# Editing an antibody Fv against a putative DNA-binding protein

The target is a putative DNA-binding protein from Pseudomonadota (residues unprefixed): MSTAFESIKRGLQEAIEHAEGHSPPGTRIHRPRPVDVKALRAKVGMTQEQFAARFGFSTATLRHWERGDRTPHGPALVLLNVIERNPTAVIEALSA

Starting Fv (heavy chain H: and light chain L:, each numbered sequentially): VH: QVQLQESGPGLVKPSETLSLTCTVSGFPVSKGVLHWVRQAPGKGLEWLGVILDDGSTDYNTPFTSRLTISVDTSKNQFSLKLSSVTAADTAVYYCARLFQFVFDHWGQGTLVTVSS VL: EIVLTQSPDFQSVTPKEKVTITCRASQSVYSYLHWYQQKPDQSPKLLIKHASTLESGIPSRFSGSGSGTDFTLTINSLEAEDAATYYCQQTYEDPWTFGQGTKLEIK

The two are predicted to dock like this:
Amino acid sequence: MSTAFESIKRGLQEAIEHAEGHSPPGTRIHRPRPVDVKALRAKVGMTQEQFAARFGFSTATLRHWERGDRTPHGPALVLLNVIERNPTAVIEALSA
Amino acid sequence: QVQLQESGPGLVKPSETLSLTCTVSGFPVSKGVLHWVRQAPGKGLEWLGVILDDGSTDYNTPFTSRLTISVDTSKNQFSLKLSSVTAADTAVYYCARLFQFVFDHWGQGTLVTVSS
Amino acid sequence: EIVLTQSPDFQSVTPKEKVTITCRASQSVYSYLHWYQQKPDQSPKLLIKHASTLESGIPSRFSGSGSGTDFTLTINSLEAEDAATYYCQQTYEDPWTFGQGTKLEIK
């Protein structure tokens, strides 16, 4: 896992924690939910290799998630939720 | 530079199969997330389906029994087949690439007319 | 499926005027709402992605706003070349759907 990925992942986790536990009044609090990884990747419009490289997953792990013989958990699940819920923030964070 | 170009017959008889090919240049077809979209004359756009880099497909619900999207990596093309067509399938058909949540490249479109 | 309803269906406008087009979703699409321009006999062209992000190469007179269910495309100081049909599209939930379109004509 690259140093750049860890920095981006930490920033996104802080944003999710803010939205879920420290949101302004009137904002709905959400917990990380199970994610259909293939459907999410289709929405993003990336190949398995592109998606894995962009978000710091191994291609092998991504394929296991998409087949359903492994389930994302922990920080990986949090990141997948951020990508699904707030694509604008992800695009901005990953734009050069 | 990325280009997509639709090709196929412009006239198809009712009950037959509409068959179109999208020729891709500027990237390998296996490195894209590729869609078909259509537009009936004077009407809006309708999403048909997608093929992913792993060969898996997803189709809009009304078309699940009639639509097949496939890829030919040797020709760098992907294709649409729509069976049992009626006049309601008359439309301009577009192929398009999805990248980072949006369709960033479209073919120029090809009109297919379903008529006796 | 998520229905997108655009308003108005058509509008005849004078150059240099401000134009506002709305898109209402039948349920929240968060920010998964995009705007396309389609000129006669051409394929659609992406204008605005994710509700408010201007696509590279698109004039700054175009802007988008909104989230959830109510979205707006604004053209500040309309140009003659902006005569086209405009579509909103959601990519939040399968099937991906488009609005019915808004046709802008000059004068």

All structures here are predicted, and every change in binding is a computational model's assessment of them rather than a measurement.

## Step 1

H:K31→R, in CDR-H1, leaves predicted binding about the same. Lysine forms a salt bridge with the target's E49, and arginine keeps it, so either positive side chain seems to serve. The starting design remains the reference.

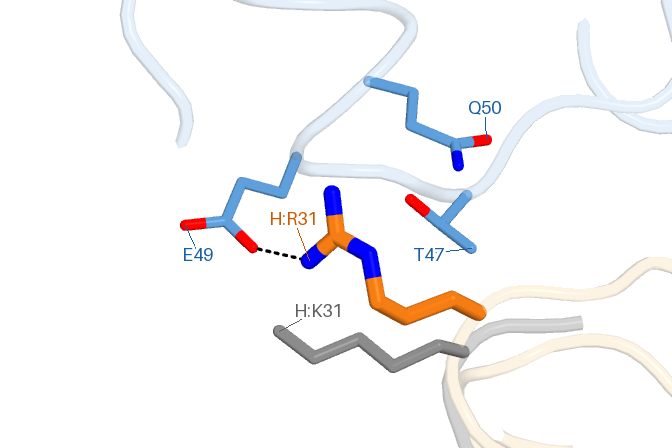
H:K31→R beside T47, E49 and Q50, with the old side chain gray, the new one orange and target residues blue. Each close-up shows one of several predicted models, with close polar atoms joined by dashes; only those that persist from model to model count as bonds in the text.

## Step 2

With H:K31→I and H:G32→L in CDR-H1 and H:D53→F in CDR-H2, the Fv is predicted to bind far worse. In the reference, H:D53 pairs with R41, rests against T47 and hydrogen-bonds to the Q48 backbone, while H:G32 grazes T47. The variant cannot be placed reliably. Hydrophobic side chains cannot replace the salt bridges to E49 and R41, a plausible cost, though no edit is isolated. All are dropped.

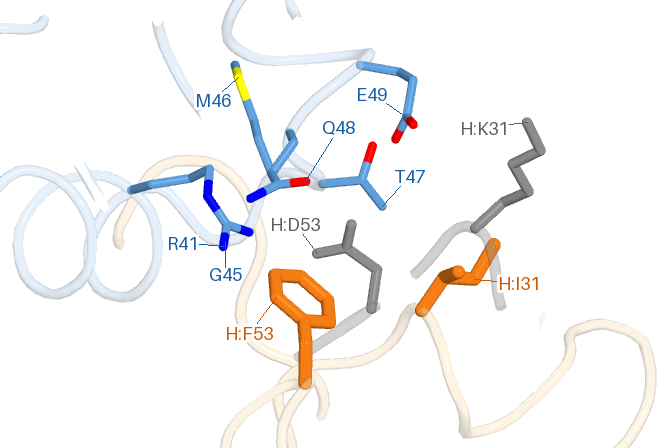
H:D53→F and H:K31→I with R41, T47, Q48 and E49.

## Step 3

Pairing H:K31→R with H:L52→Y in CDR-H2 has a strongly negative predicted effect. H:L52 lies against the helical residues K38 and A42; the variant's contacts are uncertain. Since H:K31→R alone is neutral, suspicion falls on the tyrosine, whose ring may be too large for this spot. The reference stands.

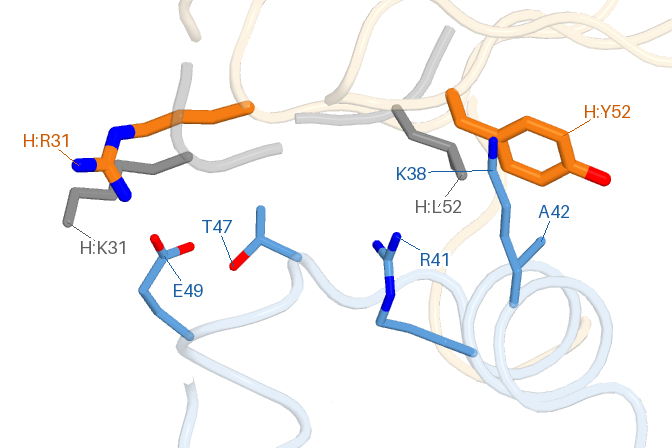
H:L52→Y and H:K31→R near K38, A42 and E49.

## Step 4

The CDR-H3 edits H:L98→W and H:Q100→F give a design predicted to bind worse. H:L98 normally touches K43 and G45, and H:Q100 makes a main-chain hydrogen bond with the V44 backbone. Two added aromatics might crowd this close approach, but the model offers no dependable arrangement to check. Neither is kept.

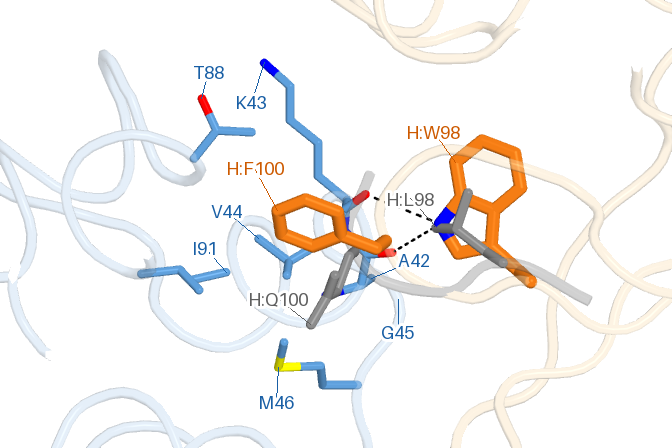
H:Q100→F and H:L98→W alongside K43, V44, G45 and I91.

## Step 5

For H:D53→Y, L:T53→N (CDR-L2) and L:Y92→D (CDR-L3), the predicted effect is sharply negative. Beforehand, L:T53 only brushes T88, and L:Y92 bonds to K43 through its backbone. The new contacts are unresolved. Removing the charge that faces R41 is again a candidate cause, although the light-chain edits may contribute. The set is discarded.

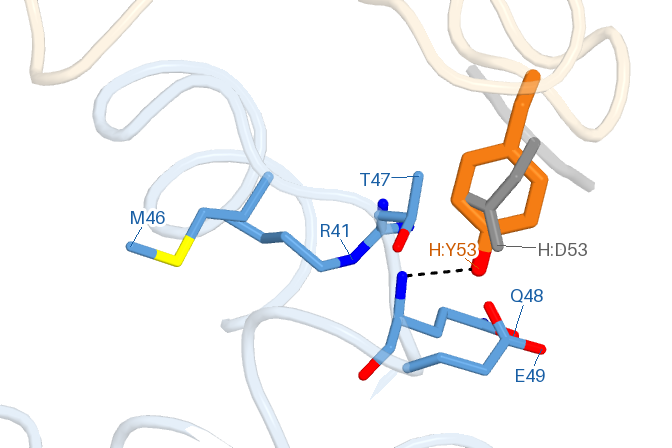
H:D53→Y with R41, T47, Q48 and E49.

## Step 6

H:D53→Y, now with H:F99→W in CDR-H3 and L:T53→A, is also predicted to bind much worse. H:F99 has only glancing contact with V44, G45 and Q50, and no trustworthy pose emerges after editing. Steps 2, 5 and 6 all remove H:D53, which suggests that it matters, though other edits accompany it each time. The reference is unchanged.

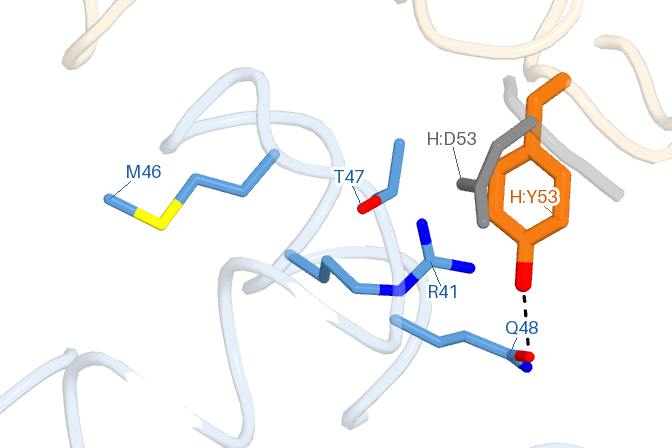
H:D53→Y beside R41, M46, T47 and Q48.

## Step 7

Combining H:F101→H in CDR-H3 with L:T91→V in CDR-L3 makes predicted binding far worse. H:F101 contacts K43 and the hydrophobic patch of V44, P87 and I91, whereas L:T91 hardly reaches K43. A polar histidine may suit that patch poorly, but the variant's placement is uncertain and the two effects cannot be separated. Both edits are set aside.

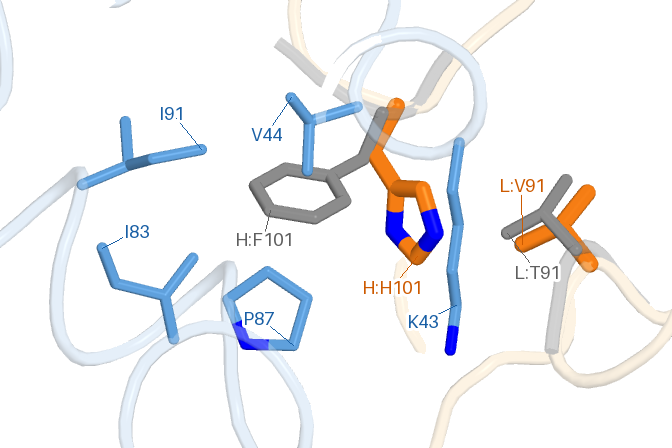
H:F101→H and L:T91→V near K43, V44, P87 and I91.

## Step 8

H:F101→L alone is predicted to bind worse. Leucine stays hydrophobic but offers less surface than phenylalanine. With these neighbors, the ring may be needed to span K43, V44, P87 and I91, although the model cannot say with confidence where leucine sits. The reference keeps phenylalanine.

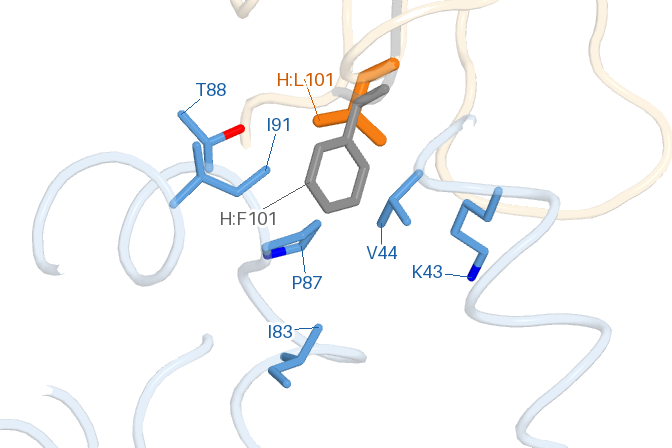
H:F101→L with K43, V44, P87 and I91.

## Step 9

Together, H:V33→A in CDR-H1, H:F99→Q and H:F101→H have a large negative predicted effect. H:V33 covers the target loop at G45 and M46. Alanine shortens that side chain, and the other edits make two phenylalanine positions polar. Lost hydrophobic packing is a reasonable guess, with no reliable structure to confirm it. None carries forward.

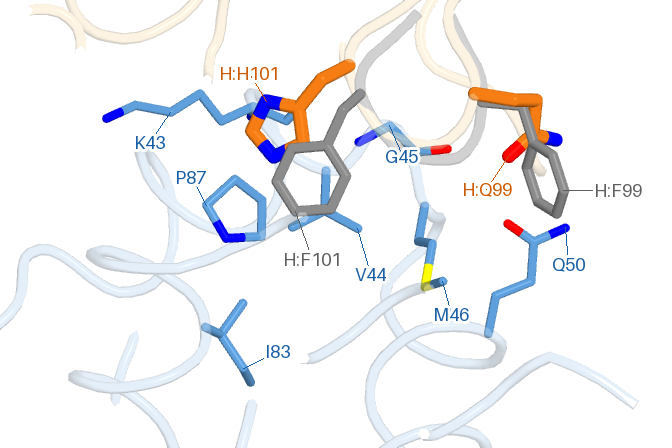
H:F101→H and H:F99→Q, laid onto the reference pose, near V44, G45, Q50 and P87.

## Step 10

The design with H:L98→N, L:Y32→W (CDR-L1) and L:T91→N is predicted to bind better and becomes the reference. H:N98 stays against G45 and trades packing on K43 for a hydrogen bond to the A42 backbone. L:W32 keeps tyrosine's contacts with K43, E84 and P87 and its bond to the E84 backbone, but loses the bond to I83. L:N91, like threonine, only skims K43.

Elsewhere, H:S56 gains a hydrogen bond to K38 and L:W96 reaches A42, while H:F101 leaves K43 and L:H50 leaves I91. A small amide may suit the backbone near the end of the target helix, but the gain belongs to the three edits together.

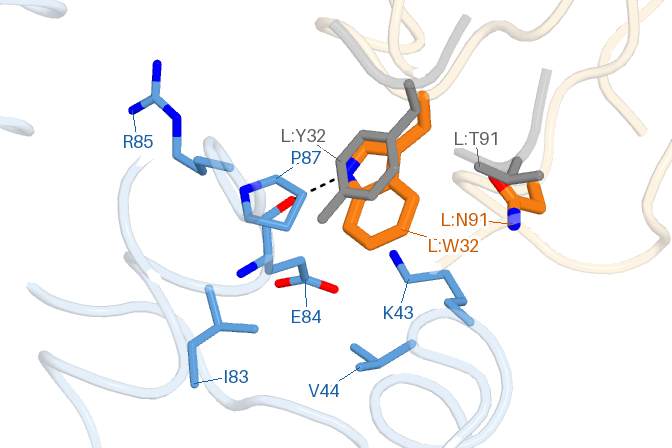
L:Y32→W and L:T91→N beside K43, I83, E84 and P87.

## Step 11

The predicted effect of H:N98→W is strongly negative. Tryptophan retains the A42 backbone bond and G45 contact, and adds packing and a backbone bond at K43, while H:S56 loses its bond to K38. These contacts do not explain so large a drop. Strain from the bulky ring is possible and would fit step 4. Asparagine stays.

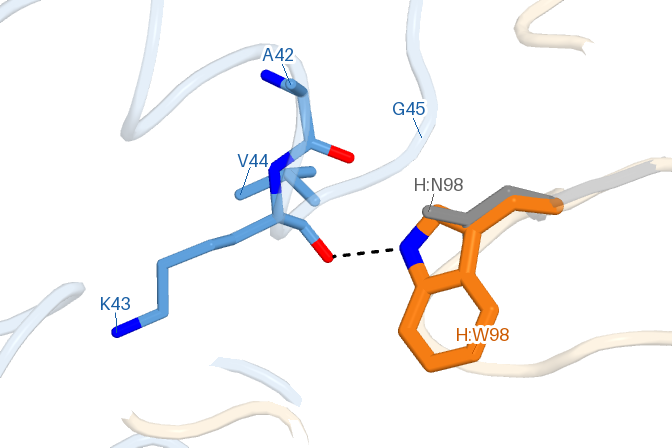
H:N98→W with A42, K43, V44 and G45.

## Step 12

H:S56→Q, in CDR-H2, makes little difference to predicted binding. Glutamine still lies against K38 but hydrogen-bonds to E66 instead. H:D54 gives up its salt bridge with K38 for packing and a hydrogen bond at Q48, and the H:T57 backbone picks up K38. The exchanges appear to cancel, and serine is retained.

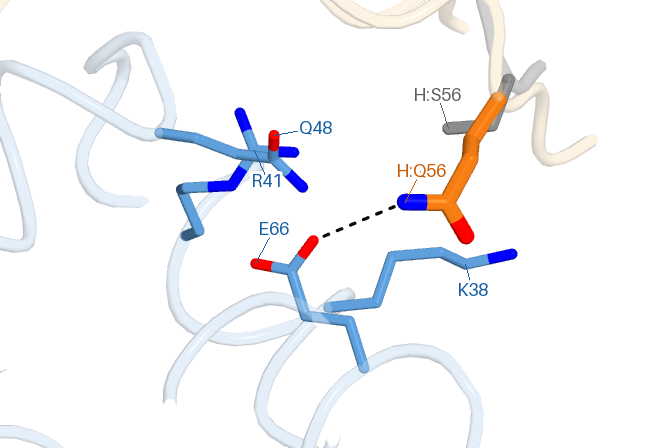
H:S56→Q among K38, R41, Q48 and E66.

## Step 13

On its own, H:F101→H is predicted to bind worse. Histidine preserves the main-chain bond with V44 and the packing against V44 and P87, but no longer touches I91. A new hydrogen bond from L:S31 to the R85 backbone apparently does not compensate. This supports the idea that the patch prefers a nonpolar partner, and the edit is dropped.

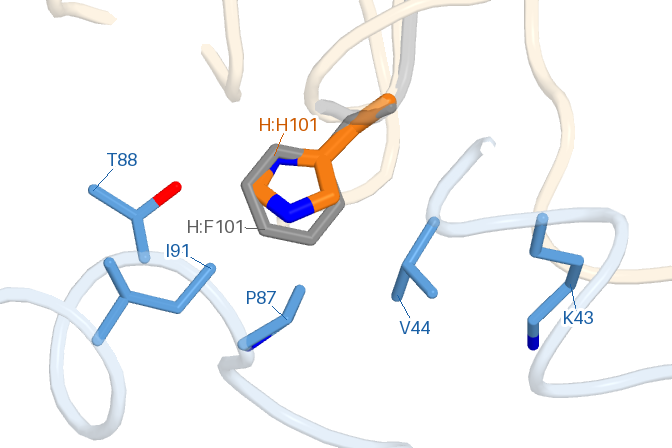
H:F101→H near V44, P87 and I91.

## Step 14

H:F101→L, applied to the current reference, has a positive predicted effect and is adopted. Leucine keeps the V44 backbone bond and P87 contact while giving up packing on V44 and I91. L:W32 now reaches L40 of the target, L:H50 meets N86, and H:N98 loses its bond to A42.

The same edit is unfavorable in step 8, and the two backgrounds differ only by the step 10 edits. Perhaps the smaller leucine lets the larger L:W32 settle against the target.

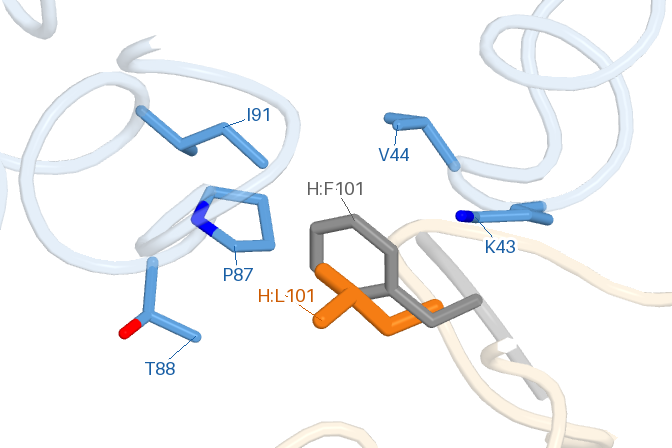
H:F101→L beside K43, V44, P87 and I91.

## Step 15

With H:V33→I and H:Q100→E, the Fv is predicted to bind better, and both edits enter the reference. Isoleucine covers G45 and M46 as valine does. Glutamate keeps the main-chain bond with V44 and adds a salt bridge to R54, while L:H50 loses contact with N86. The new charge pair is the most visible explanation, though isoleucine's extra bulk may also help.

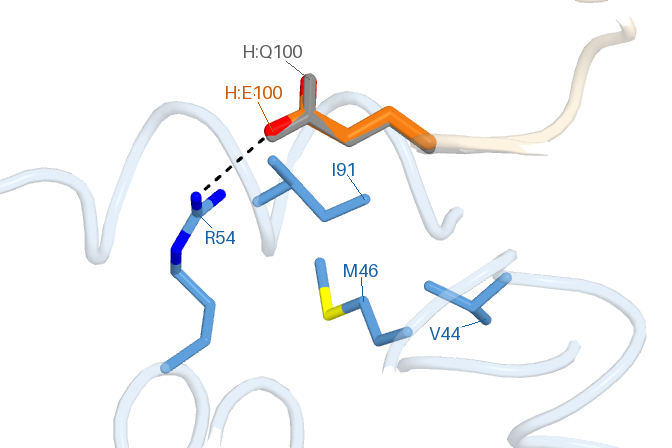
H:Q100→E with V44, M46, R54 and I91.

## The resulting design

The best design comes from step 15 and carries H:V33→I, H:L98→N, H:Q100→E, H:F101→L, L:Y32→W and L:T91→N. It is predicted to bind far better than the start, with a confidently modelled interface.

Final Fv: VH: QVQLQESGPGLVKPSETLSLTCTVSGFPVSKGILHWVRQAPGKGLEWLGVILDDGSTDYNTPFTSRLTISVDTSKNQFSLKLSSVTAADTAVYYCARNFELVFDHWGQGTLVTVSS VL: EIVLTQSPDFQSVTPKEKVTITCRASQSVYSWLHWYQQKPDQSPKLLIKHASTLESGIPSRFSGSGSGTDFTLTINSLEAEDAATYYCQQNYEDPWTFGQGTKLEIK

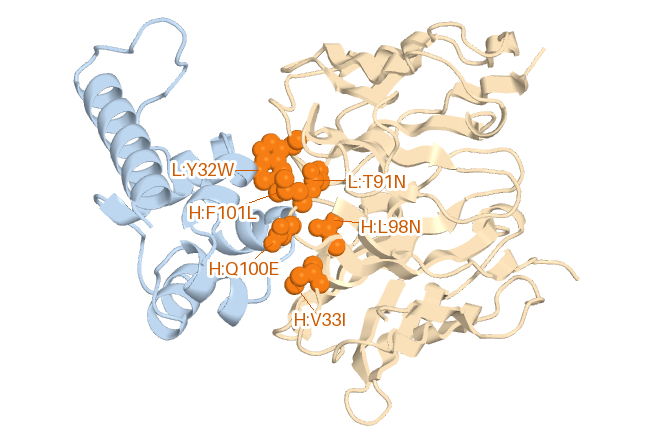
The whole final complex, with the target pale blue, the binder pale orange and side chains that differ from the start as orange spheres.

## What the target wants

The predictions favor complementary charges: lysine or arginine at H:31 for E49, aspartates at H:53 and H:54 for R41 and K38, and glutamate at H:100 for R54.

They also favor medium-sized aliphatic side chains, with H:I33 on G45 and M46, H:L52 on K38 and A42, and H:L101 on V44 and P87. Light-chain aromatics complete the packing: L:W32 spans the target's L40, K43, E84 and P87, L:H50 meets P87 and T88, and L:W96 covers A42 and K43. The main chain at H:100 and H:101 bonds to the V44 backbone, and in the final model L:N91 bonds to that of K43. Many of these preferences rest on contacts or grouped edits rather than isolated changes.

The predictions disfavor tryptophan at H:98 and histidine at H:101, and probably aromatics at H:52 and H:53. Leucine at H:101 is favored only once H:N98, L:W32 and L:N91 are in place, so an edit rejected in one setting can deserve another try after its neighbors change.